# Fitting a nanobody to the helical surface of ENY2

How can a binder bury oily side chains on a surface crowded with charge? That is the problem posed by this site on ENY2, a transcription and mRNA export factor from Ascarididae, where mostly helical segments place leucines and aromatic rings among lysines, arginines and glutamate. The binder is a 121-residue nanobody.

Target sequence: MSTSGQPVTKAALERRFIESGEGDRMKELLLQRLRETGWVEEVENMCRNVIQTKGIEQVTLEEVVAEVKGQARRAVPDEVKRELMQNIRTFLQQESGINDL

Starting nanobody: EVQLVESGGGTVQPGGSLRLSCEVSGTDPFIDAVGWDRQAPGKQRELVATIDKSGIAKYADSVKGRFAISRDKDKNTVYLEMNNLKPEDTAVYYCDVEFNLPFIGFSFSSWGQGTQVTVSS

Predicted starting complex, target first:
Amino acid sequence: MSTSGQPVTKAALERRFIESGEGDRMKELLLQRLRETGWVEEVENMCRNVIQTKGIEQVTLEEVVAEVKGQARRAVPDEVKRELMQNIRTFLQQESGINDL
Amino acid sequence: EVQLVESGGGTVQPGGSLRLSCEVSGTDPFIDAVGWDRQAPGKQRELVATIDKSGIAKYADSVKGRFAISRDKDKNTVYLEMNNLKPEDTAVYYCDVEFNLPFIGFSFSSWGQGTQVTVSS
């Protein structure tokens, strides 16, 4: 870690999520929720449509991501977004309180 | 918590101009880009313009040369200048914020209530 001891930054917050295992827990929960809502299948279909339209031999990974990324981000259900951000907020509050003890 | 308030919509004649504003209240280290989508009646929502943290703007082909997106970092506001408006531009315009959470490898968007733009004679 090259920025240890700095004011709270995006990178420091990310590191705390990774080191605590909370990032892994949230990823597992997120995937479960996205699968339950049908989002994963919807995104897979978006990707297939891009590949079919451009041709498998002509399309690159970067092109598929560029075409699908916006649609996929907009397709995330509000309840999943709310649950995810609540978990992030809760962890950050606990981290601050732990530091104060 | 980030809140988005769109404003500046209205009714104009073809060839007219409007300036939309999106006030992004609060700060969030996970915001990656801010932009504008639109949805016309009976049509799918489409991307209009985005501006990222570096100030790089991207536009849909249908609005290139007519629309300009900009950001005022001091006011936490993103603007969409719309010039030479056409009836096809009639839609509800949404301010769209892209969140990026690298520690779980995920991104999503959130948007406001939207502002109506109507282009009619």
């Amino acid at each position: 870690m090259s920025t240890s001891g700095q004011p709270v930054t995006k990178a420091a917050l990310e590191r705390r999520f990774i080191e605590s295992g909370e990032g892994d827990r949230m990823k597992e929960l997120l995937l479960q929720r996205l699968r339950e809502t049908g989002w994963v299948e919807e995104v897979e279909n978006m990707c297939r449509n891009v590949i079919q339209t451009k041709g498998i031999e002509q399309v690159t990974l970067e092109e598929v991501v560029a075409e699908v990324k916006g649609q996929a981000r907009r397709a995330v259900p509000d309840e999943v977004k709310r649950e995810l951000m609540q978990n992030i907020r809760t962890f950050l509050q606990q981290e601050s309180g732990i530091n104060d003890l | 918590e980030v809140q988005l308030v769109e404003s500046g919509g209205g009714t104009v004649q073809p060839g007219g101009s409007l300036r939309l504003s999106c006030e992004v209240s609060g700060t969030d280290p996970f915001i990656d880009a801010v932009g504008w989508d639109r949805q016309a009646p009976g049509k799918q929502r489409e991307l209009v313009a985005t501006i990222d943290k570096s100030g790089i703007a991207k536009y849909a082909d249908s609005v290139k040369g007519r629309f300009a997106i900009s950001r005022d970092k001091d006011k936490n506001t993103v603007y969409l200048e719309m010039n030479n408006l056409k009836p096809e531009d009639t839609a509800v315009y949404y301010c769209d914020v892209e969140f990026n959470l690298p520690f779980i490898g995920f991104s999503f968007s959130s948007w406001g209530q939207g502002t109506q733009v109507t282009v009619s004679s």

All structures and outcomes here are computational predictions about the interface, not measurements. Numbering is sequential along each chain and follows no antibody scheme. Every mutation is in the binder, and each variant is compared with the reference, the best design so far.

## 1. S110→W

Binder S110, in the CDR3 loop, only grazes target K81. What does a bulky tryptophan do here?

Prediction: The modelled interaction gets weaker. Tryptophan rests against target R82 and M85, but binder F106 loses target W39 and binder F108 loses target V76. The ring may gain its contacts by displacing the neighbouring loop.

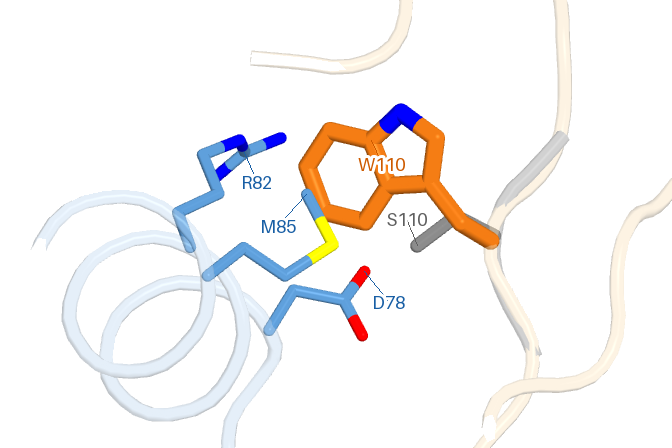
S110→W near target D78, R82 and M85, with the old binder laid onto the new pose (old side chain gray, new orange, target residues blue). Dashes in these pictures mark polar contacts in a single prediction; the text counts only contacts that most of the models share.

## 2. F106→M

In CDR3, F106 nestles among target L30, L34, W39 and V76. Can methionine take its place?

Prediction: Binding is predicted to diminish sharply, and the binder has no reliable placement. Methionine is hydrophobic but flexible, and probably cannot reproduce the fit of a broad, flat ring.

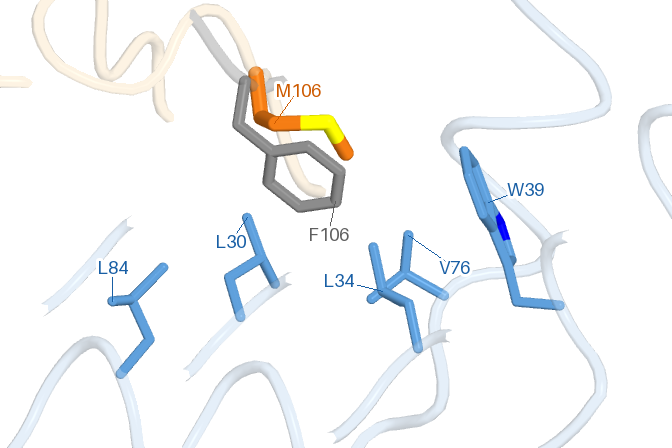
F106→M with target L30, L34, W39, V76 and L84.

## 3. E98→Y

E98, in CDR3, lies against target R73 and forms a salt bridge with it. What if it becomes tyrosine?

Prediction: Modelled binding is essentially unchanged, and the reference stays. Tyrosine makes no lasting target contact, which suggests that the salt bridge contributes little overall.

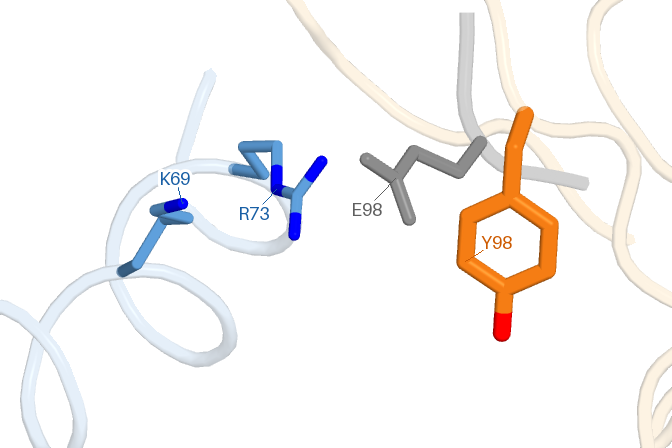
E98→Y with target K69 and R73.

## 4. S110→A

S110 sits at the edge of target K81. How does alanine, lacking the hydroxyl, compare?

Prediction: The modelled interaction weakens, and the pose becomes uncertain. Since both a larger and a smaller side chain do worse, serine's small polar group may matter more than its faint contact implies.

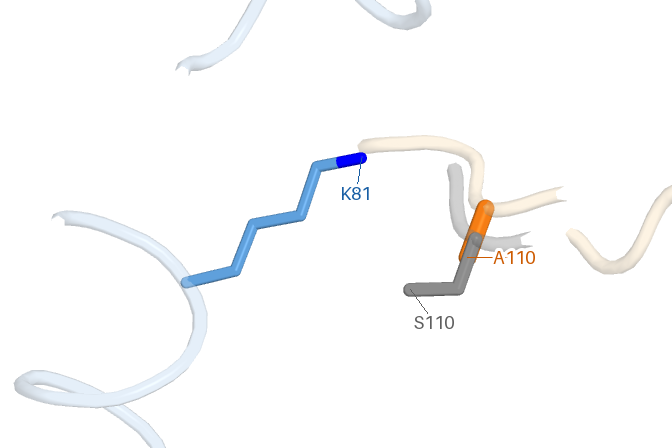
S110→A beside target K81.

## 5. D28→I

D28, in CDR1, just brushes target M85. What follows from putting hydrophobic isoleucine there?

Prediction: A large loss of binding is predicted, with no dependable pose. So marginal a contact does not explain this, though aspartate may help shape CDR1.

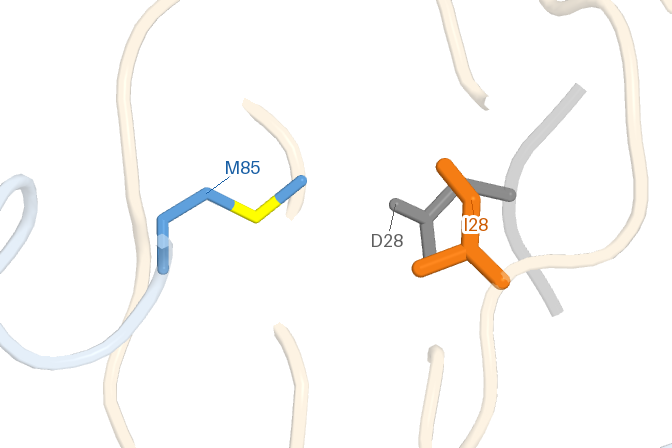
D28→I near target M85.

## 6. P102→S

P102, in CDR3, leans on target K10 and E14. How does serine fare?

Prediction: This mutation is predicted to boost binding, and the variant becomes the reference. The backbone of S102 hydrogen-bonds to target E14. Binder D32 gains a salt bridge and binder N100 a backbone hydrogen bond, both to target K10, while binder F30 reaches target L13. Removing proline frees a backbone NH and may let the loops settle against this helix.

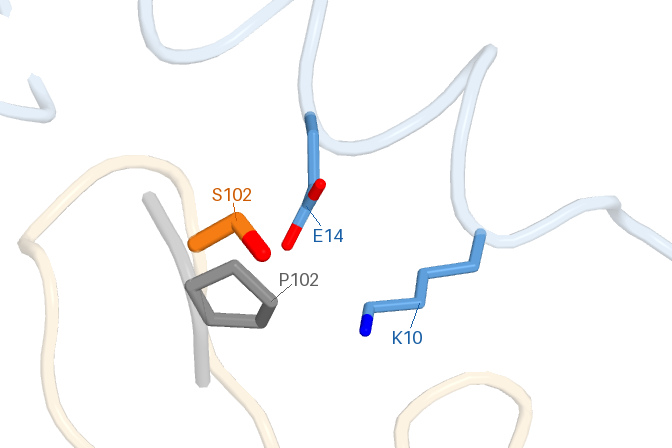
P102→S with target K10 and E14.

## 7. F106→L

The ring of F106 contacts target L30, L34, W39 and V76. Is branched leucine a substitute?

Prediction: The modelled interaction gets much weaker, and no trustworthy pose emerges. As with methionine, hydrophobicity alone seems insufficient without the ring's size and shape.

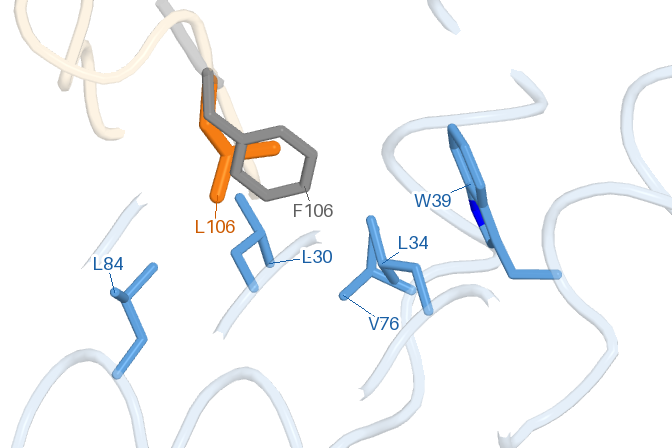
F106→L with target L30, L34, W39, V76 and L84.

## 8. P29→L

In the reference, P29 of CDR1 rests on target L13. What changes with leucine?

Prediction: Predicted binding holds about level, so proline stays. Leucine only skims target V8, T9, K10 and L13, and the hydrogen bond from binder S102 to target E14 disappears. This edge of the interface appears to tolerate some rearrangement.

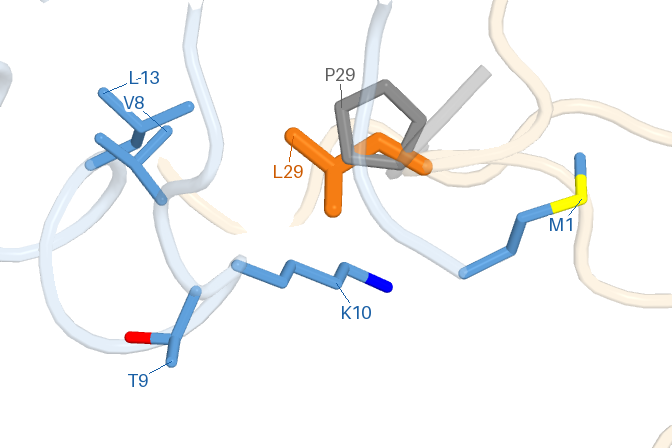
P29→L with target M1, V8, T9, K10 and L13.

## 9. N100→D

N100, in CDR3, makes a backbone hydrogen bond to target K10. What does a negative charge do here?

Prediction: Aspartate is predicted to diminish binding. It forms a salt bridge with target K10, but binder D32 loses its own, and binder S102 no longer bonds to target E14. The two aspartates may be competing for one lysine.

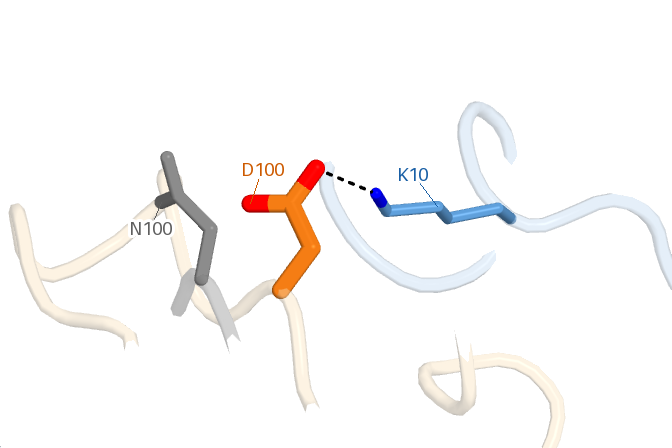
N100→D beside target K10.

## 10. D96→G

D96, at the base of CDR3, is barely within reach of target R74. What happens when glycine removes its side chain?

Prediction: The modelled interaction gets stronger, making this the new reference. Glycine has no steady target contact, but binder S110 now hydrogen-bonds to target K81, and binder P29 meets target L101. The benefit is probably indirect, perhaps through a shift in how the loop sits.

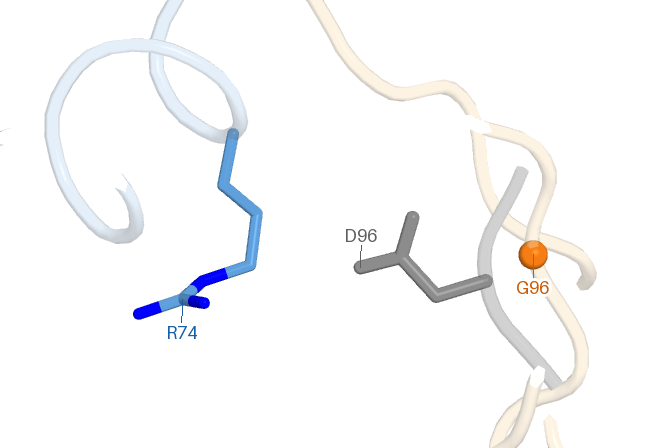
D96→G near target R74.

## 11. S102→P

S102 hydrogen-bonds to target E14. What does restoring proline do now that G96 is present?

Prediction: Little changes in predicted binding, and serine is retained. Proline lies against target E14, while binder F30 and F103 lose touch with that residue. Serine's earlier advantage seems to depend on the rest of the loop.

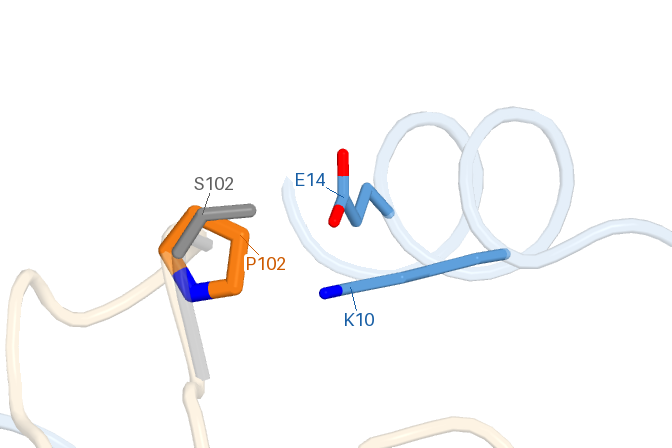
S102→P with target K10 and E14.

## 12. F106→K

F106 currently sits against target L30, L34 and V76. How is lysine received?

Prediction: Computed binding falls steeply, leaving the pose unresolved. Lysine lacks the ring and would bring a charge among nonpolar side chains, which is likely to be costly.

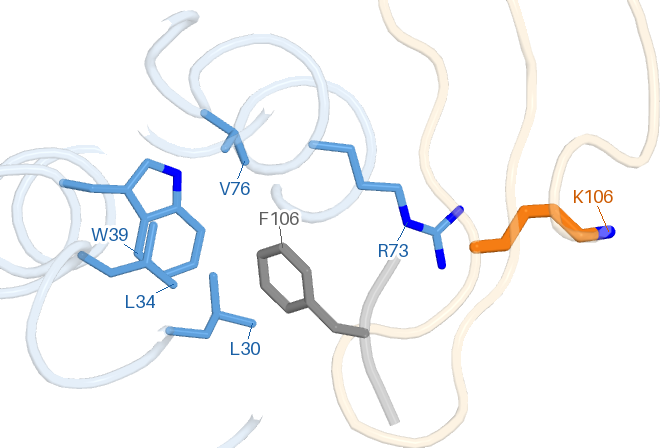
F106→K laid onto the earlier design's pose, with target L30, L34, W39, R73 and V76.

## 13. F108→M

F108, in CDR3, spans target V76, K81 and M85. Does methionine serve equally well?

Prediction: It is predicted to diminish binding greatly. Methionine keeps target K81 and M85 but misses V76, and binder R45 stops contacting target R74. The ring's breadth probably helps seat this stretch of the loop.

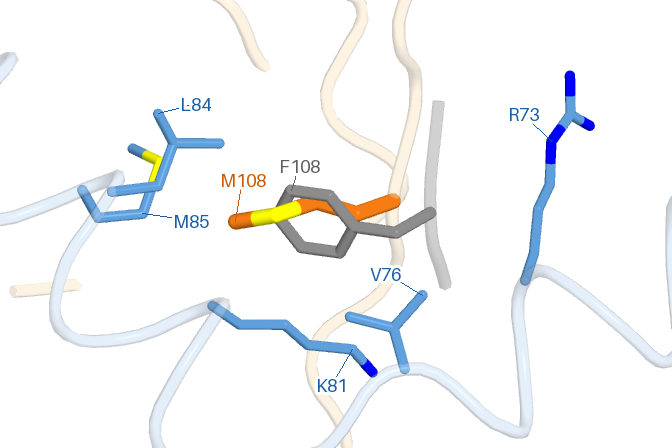
F108→M with target R73, V76, K81, L84 and M85.

## 14. S110→F

S110 now has a hydrogen bond to target K81. How does phenylalanine compare?

Prediction: The result is a weaker modelled interaction. The ring touches target D78, K81, R82 and M85, but the hydrogen bond goes, as does the salt bridge from binder D37 to target R74. Together with tryptophan and alanine, this suggests a preference for a small polar residue.

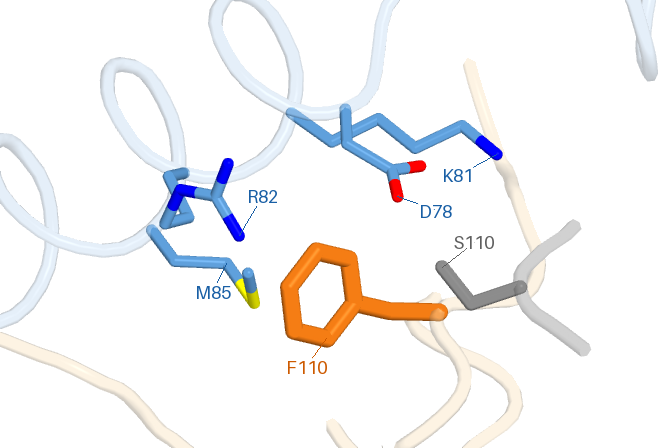
S110→F with target D78, K81, R82 and M85.

## 15. S107→T

S107, in CDR3, lies against target R73. What is the effect of threonine's extra methyl group?

Prediction: The modelled interaction becomes far weaker. Threonine still touches target R73, but the backbone-to-backbone hydrogen bond between binder S109 and that arginine is lost, along with the salt bridge from binder D37 to target R74. Branching so near the backbone may disturb a close fit.

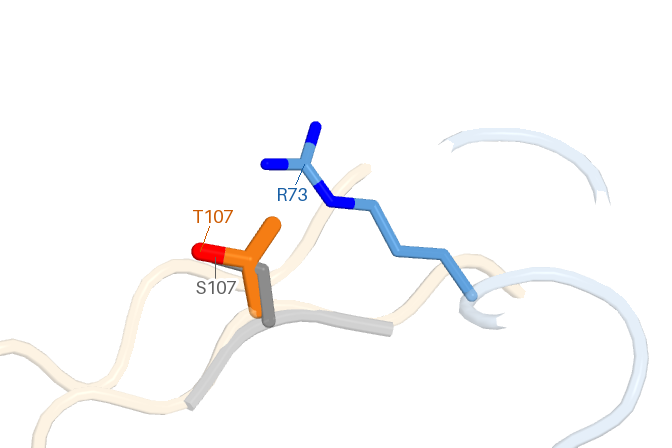
S107→T beside target R73.

## 16. F106→H

F106 presses on target L30, L34 and V76. Can another aromatic residue, histidine, do the job?

Prediction: Histidine is predicted to diminish binding severely, and the binder's position is uncertain. Its ring is smaller and polar, so this spot seems to need a ring that is both large and nonpolar.

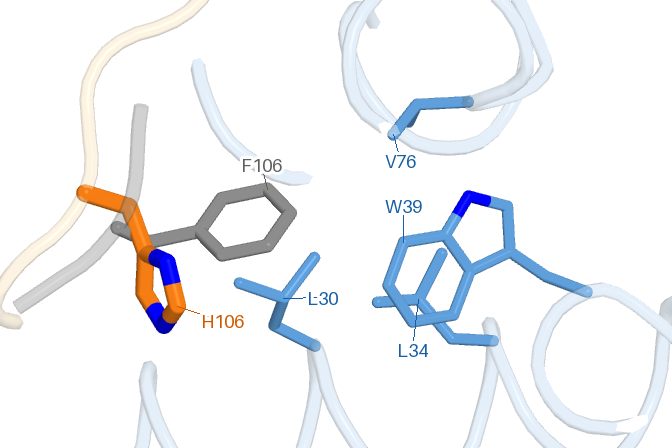
F106→H with target L30, L34, W39 and V76.

## 17. I104→T

I104, in CDR3, fits against target G23, K27 and L84. What about threonine, which is also branched?

Prediction: Expected binding drops markedly, with no well-defined pose. Threonine is shorter and carries a hydroxyl, so it probably fills the space beside the target's glycine poorly and suits the nearby leucine less well.

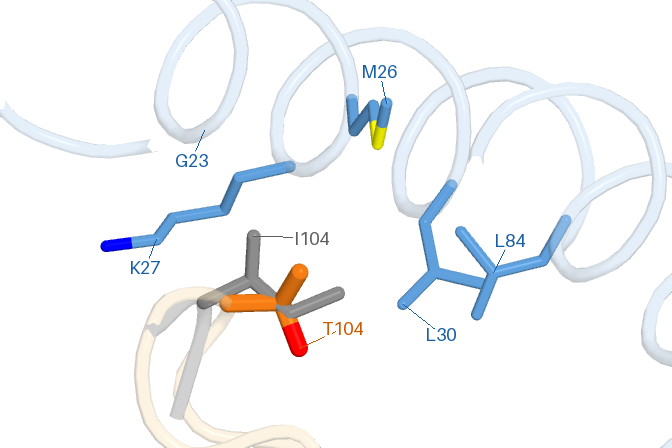
I104→T with target G23, M26, K27, L30 and L84.

## 18. E98→L

In the current reference, E98 has no persistent target contact. What does leucine do in its place?

Prediction: Leucine is predicted to boost binding and is carried forward. It lies against target R73, plausibly along the arginine's hydrocarbon stem, although binder F30 and S102 each lose a contact with target E14. Tyrosine, tried in an earlier background, made no such steady contact and brought no gain.

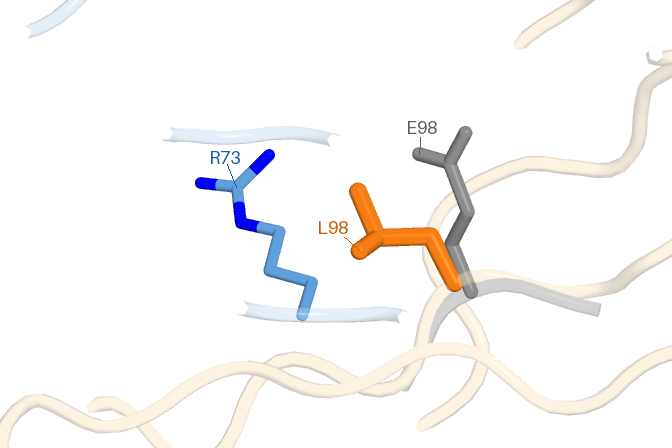
E98→L beside target R73.

## 19. S107→P

S107 is tucked against target R73. How does rigid proline behave here?

Prediction: A much weaker interaction is modelled, without a credible pose. Like threonine, proline adds bulk close to the backbone, and it may also force the loop out of shape.

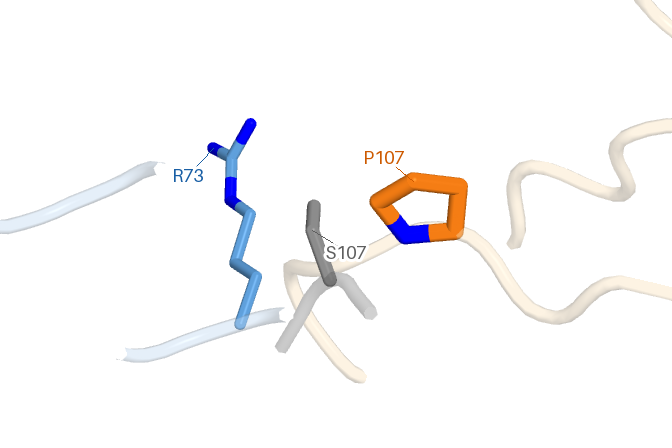
S107→P beside target R73.

## The resulting design

The best design combines D96→G/E98→L/P102→S. Its predicted binding is far stronger than that of the starting nanobody, and its interface is modelled with confidence.

Final nanobody: EVQLVESGGGTVQPGGSLRLSCEVSGTDPFIDAVGWDRQAPGKQRELVATIDKSGIAKYADSVKGRFAISRDKDKNTVYLEMNNLKPEDTAVYYCGVLFNLSFIGFSFSSWGQGTQVTVSS

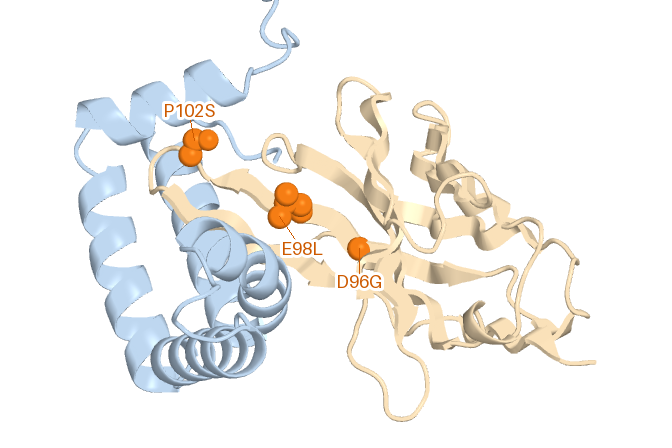
The whole final complex, with the target pale blue, the binder pale orange and the side chains that differ from the start as orange spheres.

## What does ENY2 want from a binder?

The predictions favor a hydrophobic CDR3 with closely matched shapes. Binder position 106 needs phenylalanine against target L30, L34, W39 and V76, since flexible, branched, charged and polar replacements all do far worse. Position 108 prefers its ring across target V76, K81 and M85, and position 104 prefers nonpolar isoleucine by target G23, K27 and L84. Binder L101 and F103 extend this surface to target I88, though neither was varied.

Beside that core, the models favor serine at binder positions 107 and 110, near target R73 and K81, with the backbone of binder S109 bonded to the target between them. They also favor leucine at 98 against target R73, glycine at 96, neutral asparagine at 100 and the original aspartate at 28. Position 29 accepts proline or leucine, and serine's advantage at 102 depends on context.

The predictions argue against swapping out the core side chains, crowding the backbone at 107, or placing large rings at 110. They also discourage adding an acid merely because a target lysine is close, since a new salt bridge can displace an existing one.